# Minibinder changes against a gamma-glutamylcyclotransferase family protein

The target was a gamma-glutamylcyclotransferase family protein from unclassified Catenovulum.

Target sequence: MTNIFTYGSLMYAPVWQTIVAGNYHSEPACLDGFIRYGVKNEEYPVVKPNPQAQTQGLIYFNVNSQDLTRLDIFEGEYYQRQTKNLVLAKGETIQADCYILKPDYYDISDNLDWSIQKFEQVGLQNFLAKYNGFNAIQSQ

Starting binder: QIQELKEQVKKVRAELKEIKANMASNPEEAKKQLEVIKPRLKELQKQLQSMAKSVDTFILTRRIRQLEYIVARLLERVQ

Backbone model:
Amino acid sequence: MTNIFTYGSLMYAPVWQTIVAGNYHSEPACLDGFIRYGVKNEEYPVVKPNPQAQTQGLIYFNVNSQDLTRLDIFEGEYYQRQTKNLVLAKGETIQADCYILKPDYYDISDNLDWSIQKFEQVGLQNFLAKYNGFNAIQSQ
Amino acid sequence: QIQELKEQVKKVRAELKEIKANMASNPEEAKKQLEVIKPRLKELQKQLQSMAKSVDTFILTRRIRQLEYIVARLLERVQ
Repeated sequence: MTNIFTYGSLMYAPVWQTIVAGNYHSEPACLDGFIRYGVKNEEYPVVKPNPQAQTQGLIYFNVNSQDLTRLDIFEGEYYQRQTKNLVLAKGETIQADCYILKPDYYDISDNLDWSIQKFEQVGLQNFLAKYNGFNAIQSQ
Repeated sequence: QIQELKEQVKKVRAELKEIKANMASNPEEAKKQLEVIKPRLKELQKQLQSMAKSVDTFILTRRIRQLEYIVARLLERVQ
């Protein structure tokens, strides 16, 4: 059982529910000391260390080992899953695992702020189109 | 079948790891190997697009796109 902090596409039900089978409680949380950037030619982000930055996201609680394996496979080559302290809205600190950009892949980042608003309005549909193929043609 | 595609993606991943490790000492061989892998990844994407949508096809599509980008990055470095 592991808490999972998400800060990109996995915050959104169409993506999360495609990957995991279980139902998990979630809450807003903040990851201090990391900055969220976009990935070149993709709609999903990464986080890199930056002591001056903070990244807002969601914690999903008590994710089972089967779903955790699916998440690890989905996230793929760029990330290392690491345990970090997260701050909840009430100010409590809790531990969760986070997908952190590996140093070997820092150059995949476009070094531009990854916009939640842009993702919600446009990026989510583009993301799903890239990974669903046939749906991209139909949703024109 | 989806299991065959999973094995092919795993094989490409292993090949890329080996190419990356040997790239400094033999950049011309690395370039040749990457030029072979590039169309192979495109063919895997075509096969996935023709299959019924599933958790596996969703995940593998993302994984292959990442591998395609890694190939492109390595080709740029060996030029």

All structures and binding outcomes here were computed, not measured.

## Round 1: K17R and R63N

Once K17R and R63N were made, the predicted interaction strengthened, and this variant became the incumbent. On binder helix 3, Asn63 kept arginine's hydrogen bond to the backbone of target Ile73 but lost its contacts with Gly76 and Glu77. Position 17, on helix 1, made no lasting contact either way, while binder Lys20 gained a hydrogen bond to target Tyr105. Neither change could be credited alone.

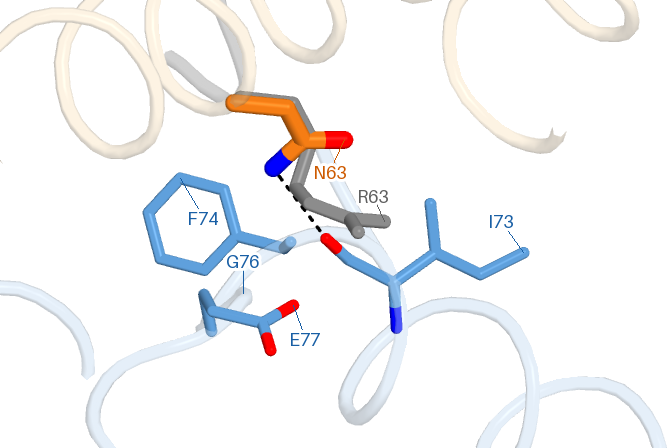
R63N with the old side chain gray, the new one orange, and target Ile73, Phe74, Gly76 and Glu77 blue. These views use one predicted model apiece and draw its polar contacts as dashes; the text goes by what most predictions agree on, which may be fewer bonds.

## Round 2: Q66V

Given Q66V, the model expected greatly diminished binding. Gln66, on binder helix 3, had hydrogen-bonded to target Tyr44 and the backbone of Glu75 and Glu77. The variant could not be placed confidently, plausibly because valine's side chain cannot form such bonds.

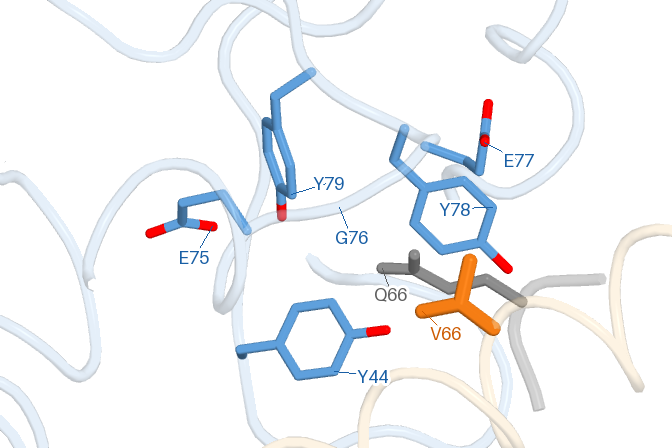
Q66V beside target Tyr44, Glu75 and Glu77.

## Round 3: K20R and Q66R

Given K20R and Q66R, the variant was expected to fall far short of the incumbent. The changes replaced the binder's hydrogen-bond partners for target Tyr105 and Tyr44, respectively, and no reliable pose emerged. Arginine is longer than glutamine and lacks its acceptor oxygen, so it may have fitted position 66 poorly.

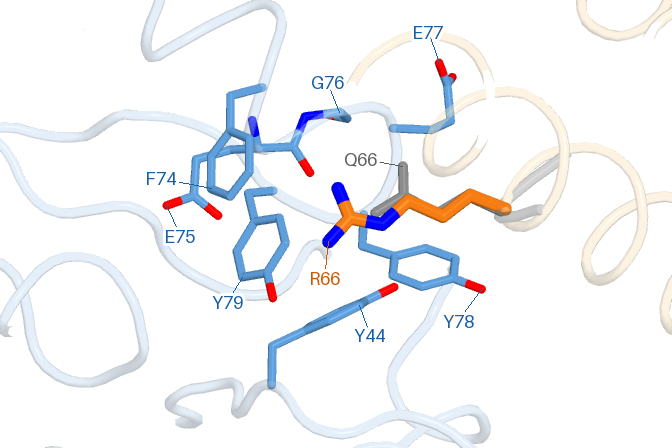
Q66R, overlaid on the incumbent's pose, near target Tyr44, Glu75 and Glu77.

## Round 4: R65E

Versus the incumbent, R65E was predicted to bind far worse. This helix 3 position traded a salt bridge with target Glu42 for one with Lys130, leaving two glutamates close together. Binder Gln66 also lost its bond to target Tyr44, and binder Arg62 some contact with target Glu75. Repulsion from Glu42 may have unsettled these neighbors.

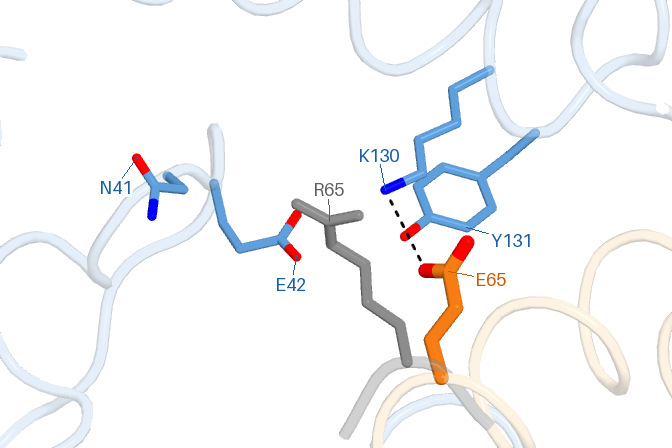
R65E with target Glu42 and Lys130.

## Round 5: A24S and I70M

Computed affinity following A24S and I70M fell sharply. Binder position 24, on helix 1, made no stable contact before or after. On helix 3, Ile70 had rested against target Glu77, Tyr78 and Tyr105, whereas methionine met only Tyr105, and binder Lys20 lost its hydrogen bond there. Poorer packing was the likelier cause, though it was not isolated.

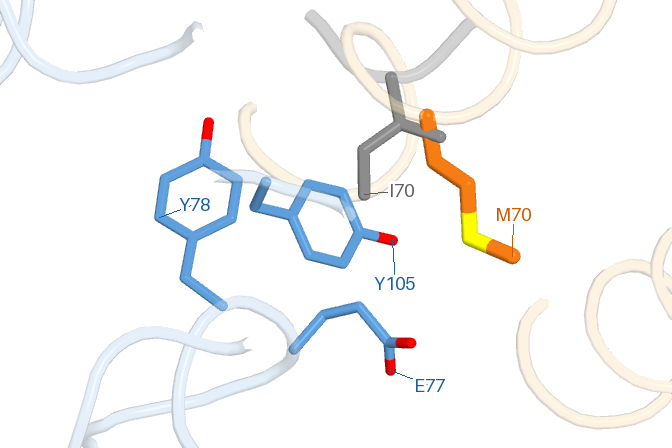
I70M with target Glu77, Tyr78 and Tyr105.

## Round 6: Q66R and R73H

Once Q66R and R73H were made, the modelled interaction was severely undermined. Binder Arg73, on helix 3, had formed a salt bridge with target Asp107 and a hydrogen bond to the Asp104 backbone. Shorter, mostly neutral histidine would struggle to replace it, but Gln66 was gone too, and the uncertain pose left their effects unresolved.

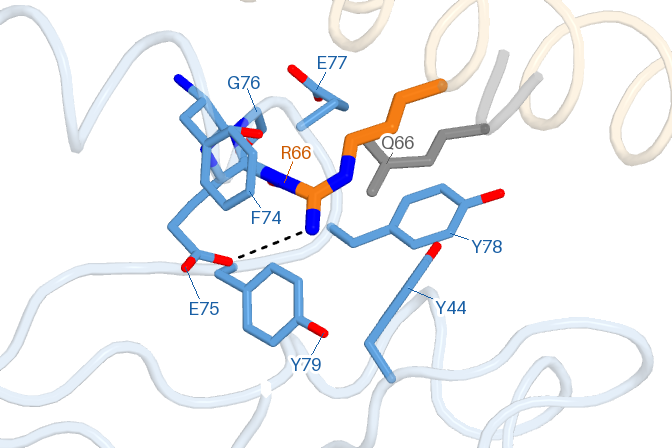
Q66R near target Tyr44, Glu75 and Glu77.

## Round 7: I70W

Given I70W, the model expected much weaker binding. Tryptophan only grazed target Glu77 and Tyr105 and lost Tyr78, while binder Lys20's hydrogen bond disappeared. The large ring apparently could not settle where compact isoleucine had.

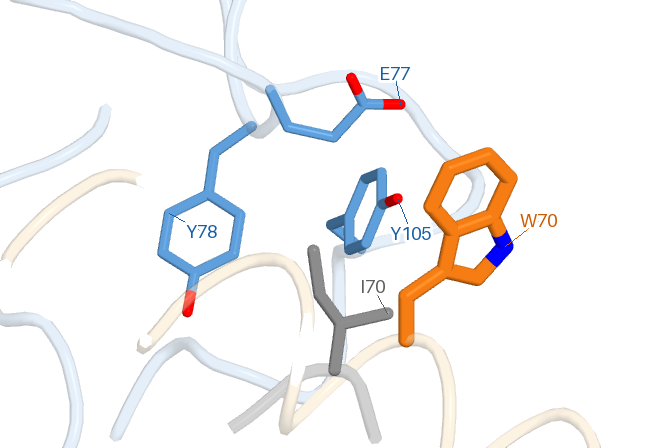
I70W with target Glu77, Tyr78 and Tyr105.

## Round 8: R62A

Given R62A, the variant was expected to bind less well than the incumbent. Arg62, on binder helix 3, had lain against target Tyr44 and Phe74, salt-bridged Glu75 and hydrogen-bonded to the backbone of Phe74 and Glu75. Alanine offered only nonpolar contact with Phe74 and Tyr131. Binder Gln66 lost its bond to target Tyr44, suggesting that arginine helped organize the site.

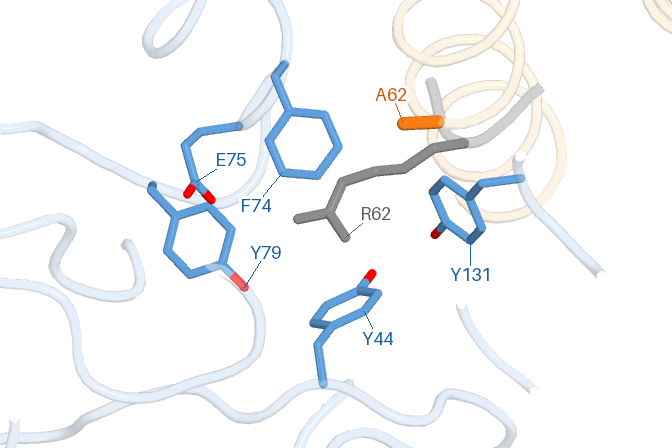
R62A with target Tyr44, Phe74, Glu75 and Tyr131.

## Round 9: R13K and R62Y

Versus the incumbent, R13K with R62Y was predicted to bind much more weakly. On binder helix 1, Lys13 merely brushed target Glu77, which Arg13 had salt-bridged. Binder Tyr62 packed widely, reaching target Phe127 and Tyr131, but lacked arginine's polar bonds, and the link from binder Gln66 to target Tyr44 broke again. Extra packing seemingly could not offset the combined losses.

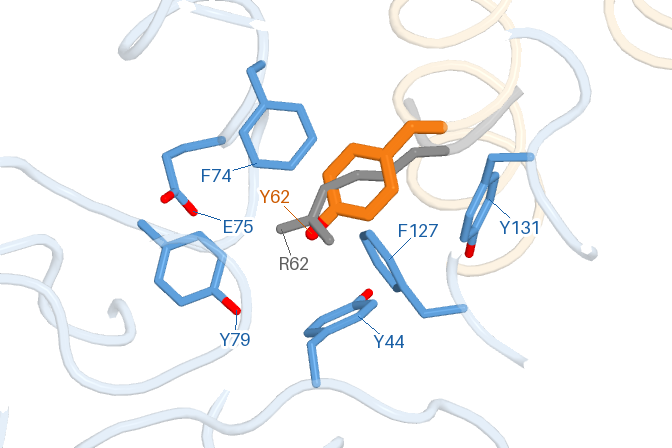
R62Y with target Tyr44, Glu75, Phe127 and Tyr131.

## Round 10: Q66N and R73I

Predicted affinity following Q66N and R73I dropped steeply, with no dependable pose. Asparagine kept the amide at binder position 66 but perhaps lacked the reach, while isoleucine removed the charge facing target Asp107. Either could have contributed.

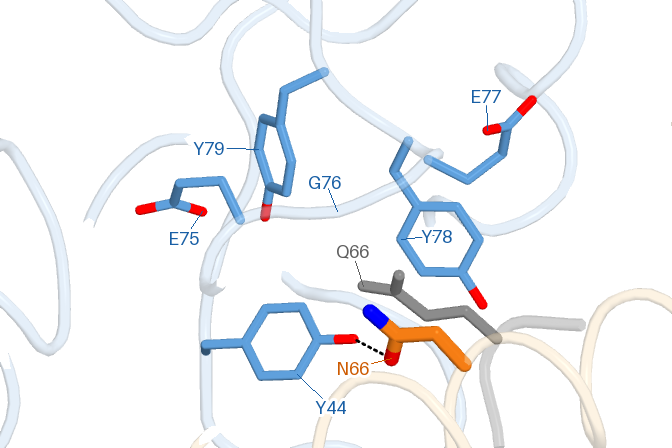
Q66N beside target Tyr44, Glu75 and Glu77.

## Round 11: Y69H

Once Y69H was made, the predicted interaction strengthened, giving a new incumbent. On binder helix 3, tyrosine had only skimmed target Lys40 and Tyr78, and histidine skimmed Glu42 and Tyr78. Binder Lys20 gained a salt bridge with target Asp104, although binder Arg13 approached the like-charged target Lys102. The local contacts did not explain the gain.

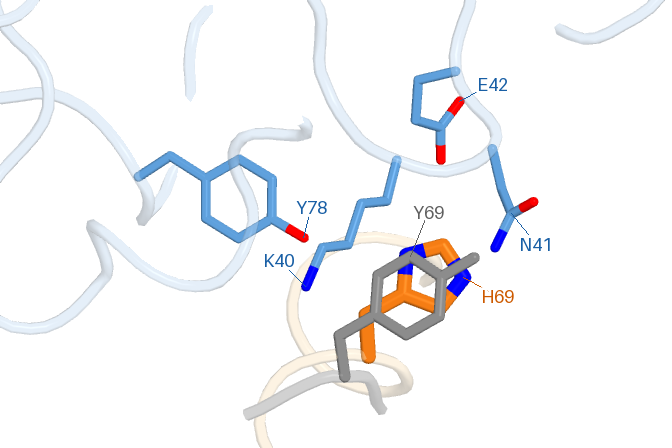
Y69H with target Lys40, Glu42 and Tyr78.

## Round 12: K53R and Q66M

Given K53R and Q66M, the model expected markedly diminished binding. Binder loop position 53 shifted from target Phe134 to Ile137. Binder Met66 packed against target Tyr44, Glu75, Gly76 and Tyr78 without glutamine's hydrogen bonds. Their loss probably mattered, and new bonds from binder Arg65 and His69 to target Asn41 and Glu42 did not compensate.

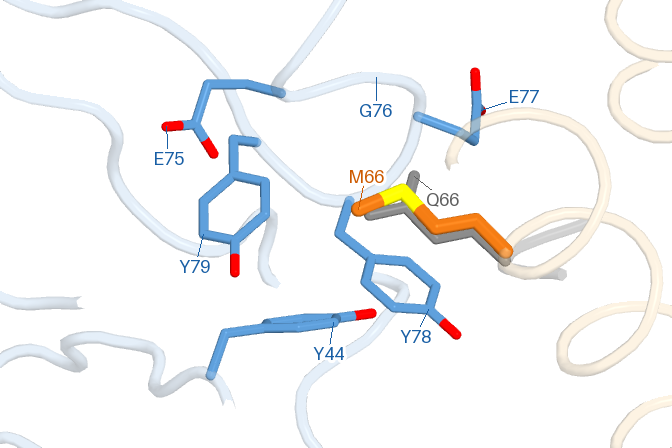
Q66M with target Tyr44, Glu75, Gly76 and Tyr78.

## Round 13: Q66L

Given Q66L, the variant was expected to trail the incumbent by a wide margin, and its placement was uncertain. Leucine is close to glutamine in size, which suggested that filling the space beside target Tyr44 was insufficient without hydrogen bonds.

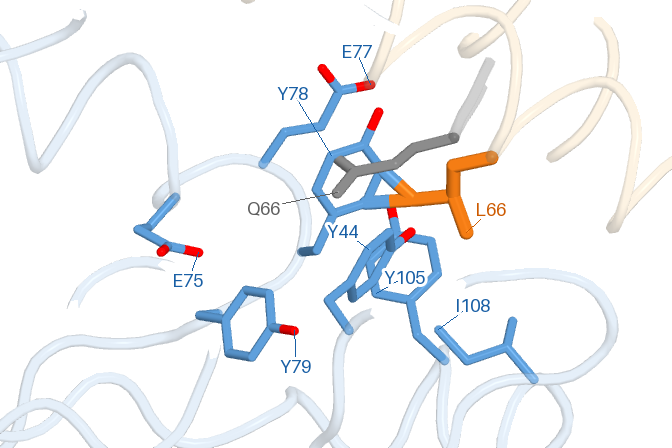
Q66L near target Tyr44, Glu75 and Glu77.

## Round 14: L48F and I59M

Versus the incumbent, L48F with I59M was predicted to bind about equally well, and the pair was not kept. Binder position 48, on helix 2, made no persistent target contact. On helix 3, Met59 covered target Ile19, Ile73 and Phe74 as isoleucine had, so this hydrophobic patch appeared to accept either shape.

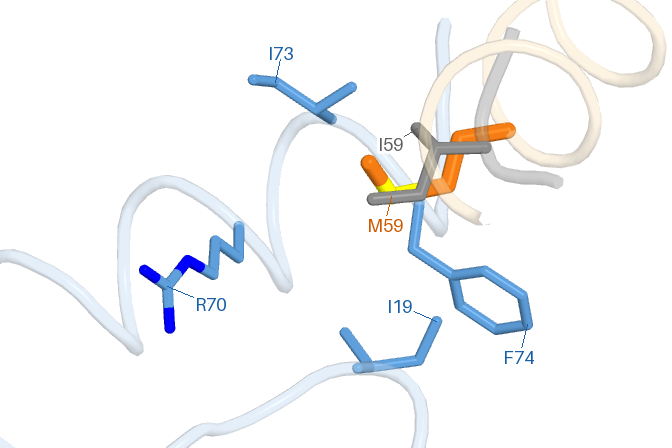
I59M with target Ile19, Ile73 and Phe74.

## Round 15: I70T

Modelled affinity following I70T decreased. Threonine touched and hydrogen-bonded to target Tyr105 but gave up Glu77 and Tyr78. As with methionine and tryptophan, losing isoleucine's broader packing was a plausible cause.

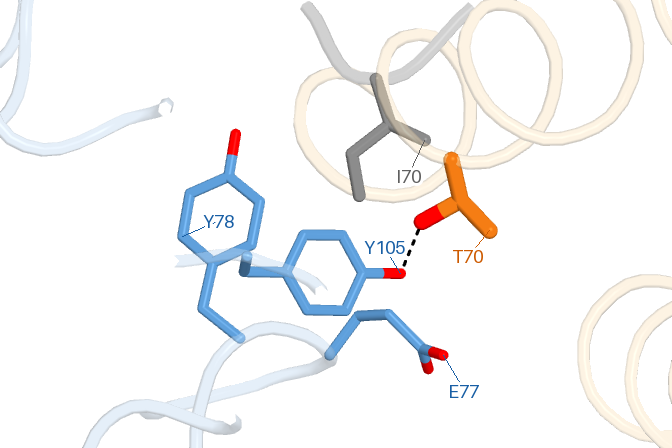
I70T with target Glu77, Tyr78 and Tyr105.

## Round 16: K20R

Once K20R was made, the computed interaction strengthened, and the change was kept. On binder helix 1, lysine had salt-bridged target Asp104 and hydrogen-bonded to Tyr105. Arginine instead packed against both and bonded to the Asp104 backbone, perhaps because its flat guanidinium group suited this loop. Binder Arg65 also gained a bond to the backbone of target Asn41. The result pointed to Q66R as the liability in round 3.

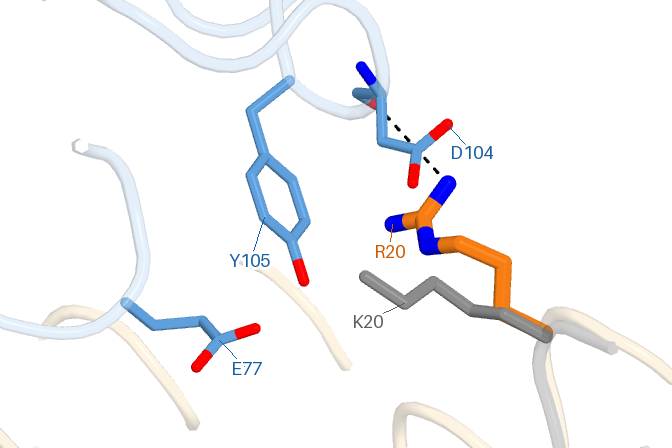
K20R with target Glu77, Asp104 and Tyr105.

## The final design

The best design carried K17R, K20R, R63N and Y69H. It had a confidently modelled interface and was predicted to bind far better than the starting binder.

Final binder: QIQELKEQVKKVRAELREIRANMASNPEEAKKQLEVIKPRLKELQKQLQSMAKSVDTFILTRNIRQLEHIVARLLERVQ

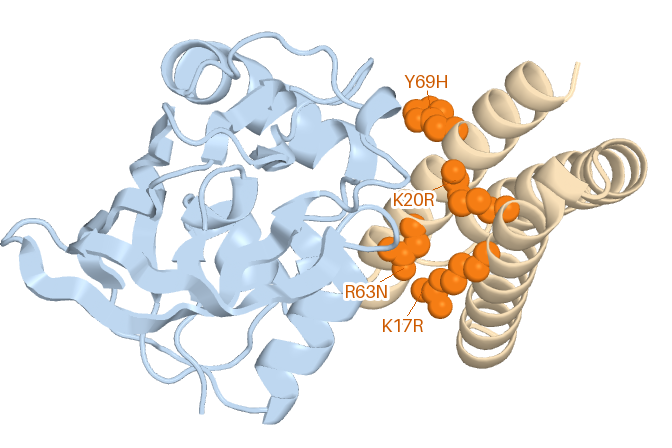
The final complex, with the target pale blue, the binder pale orange and the changed side chains as orange spheres.

## What this target wanted

The predictions favored a precise polar center on binder helix 3. Gln66 supplied an amide that reached target Tyr44 and the backbone of Glu75 and Glu77, and every variant replacing it fared far worse. Beside it, they favored Arg62 facing target Glu75, Arg65 facing target Glu42, and compact, hydrophobic Ile70 against target Tyr78 and Tyr105.

Binder Phe58 and Ile59 covered the target's hydrophobic patch around Ile19 and Phe74. Position 58 was never varied, while 59 appeared to tolerate methionine. At the edges, the predictions favored His69 over tyrosine and Arg20 over lysine. Binder Arg13 and Arg17 salt-bridged target Glu77, and binder Arg73 paired with target Asp107, though none was tested alone.

The changes to avoid, according to the predictions, were replacing binder Gln66, removing the arginine at 62, reversing the charge at 65, and making position 70 bulkier or polar.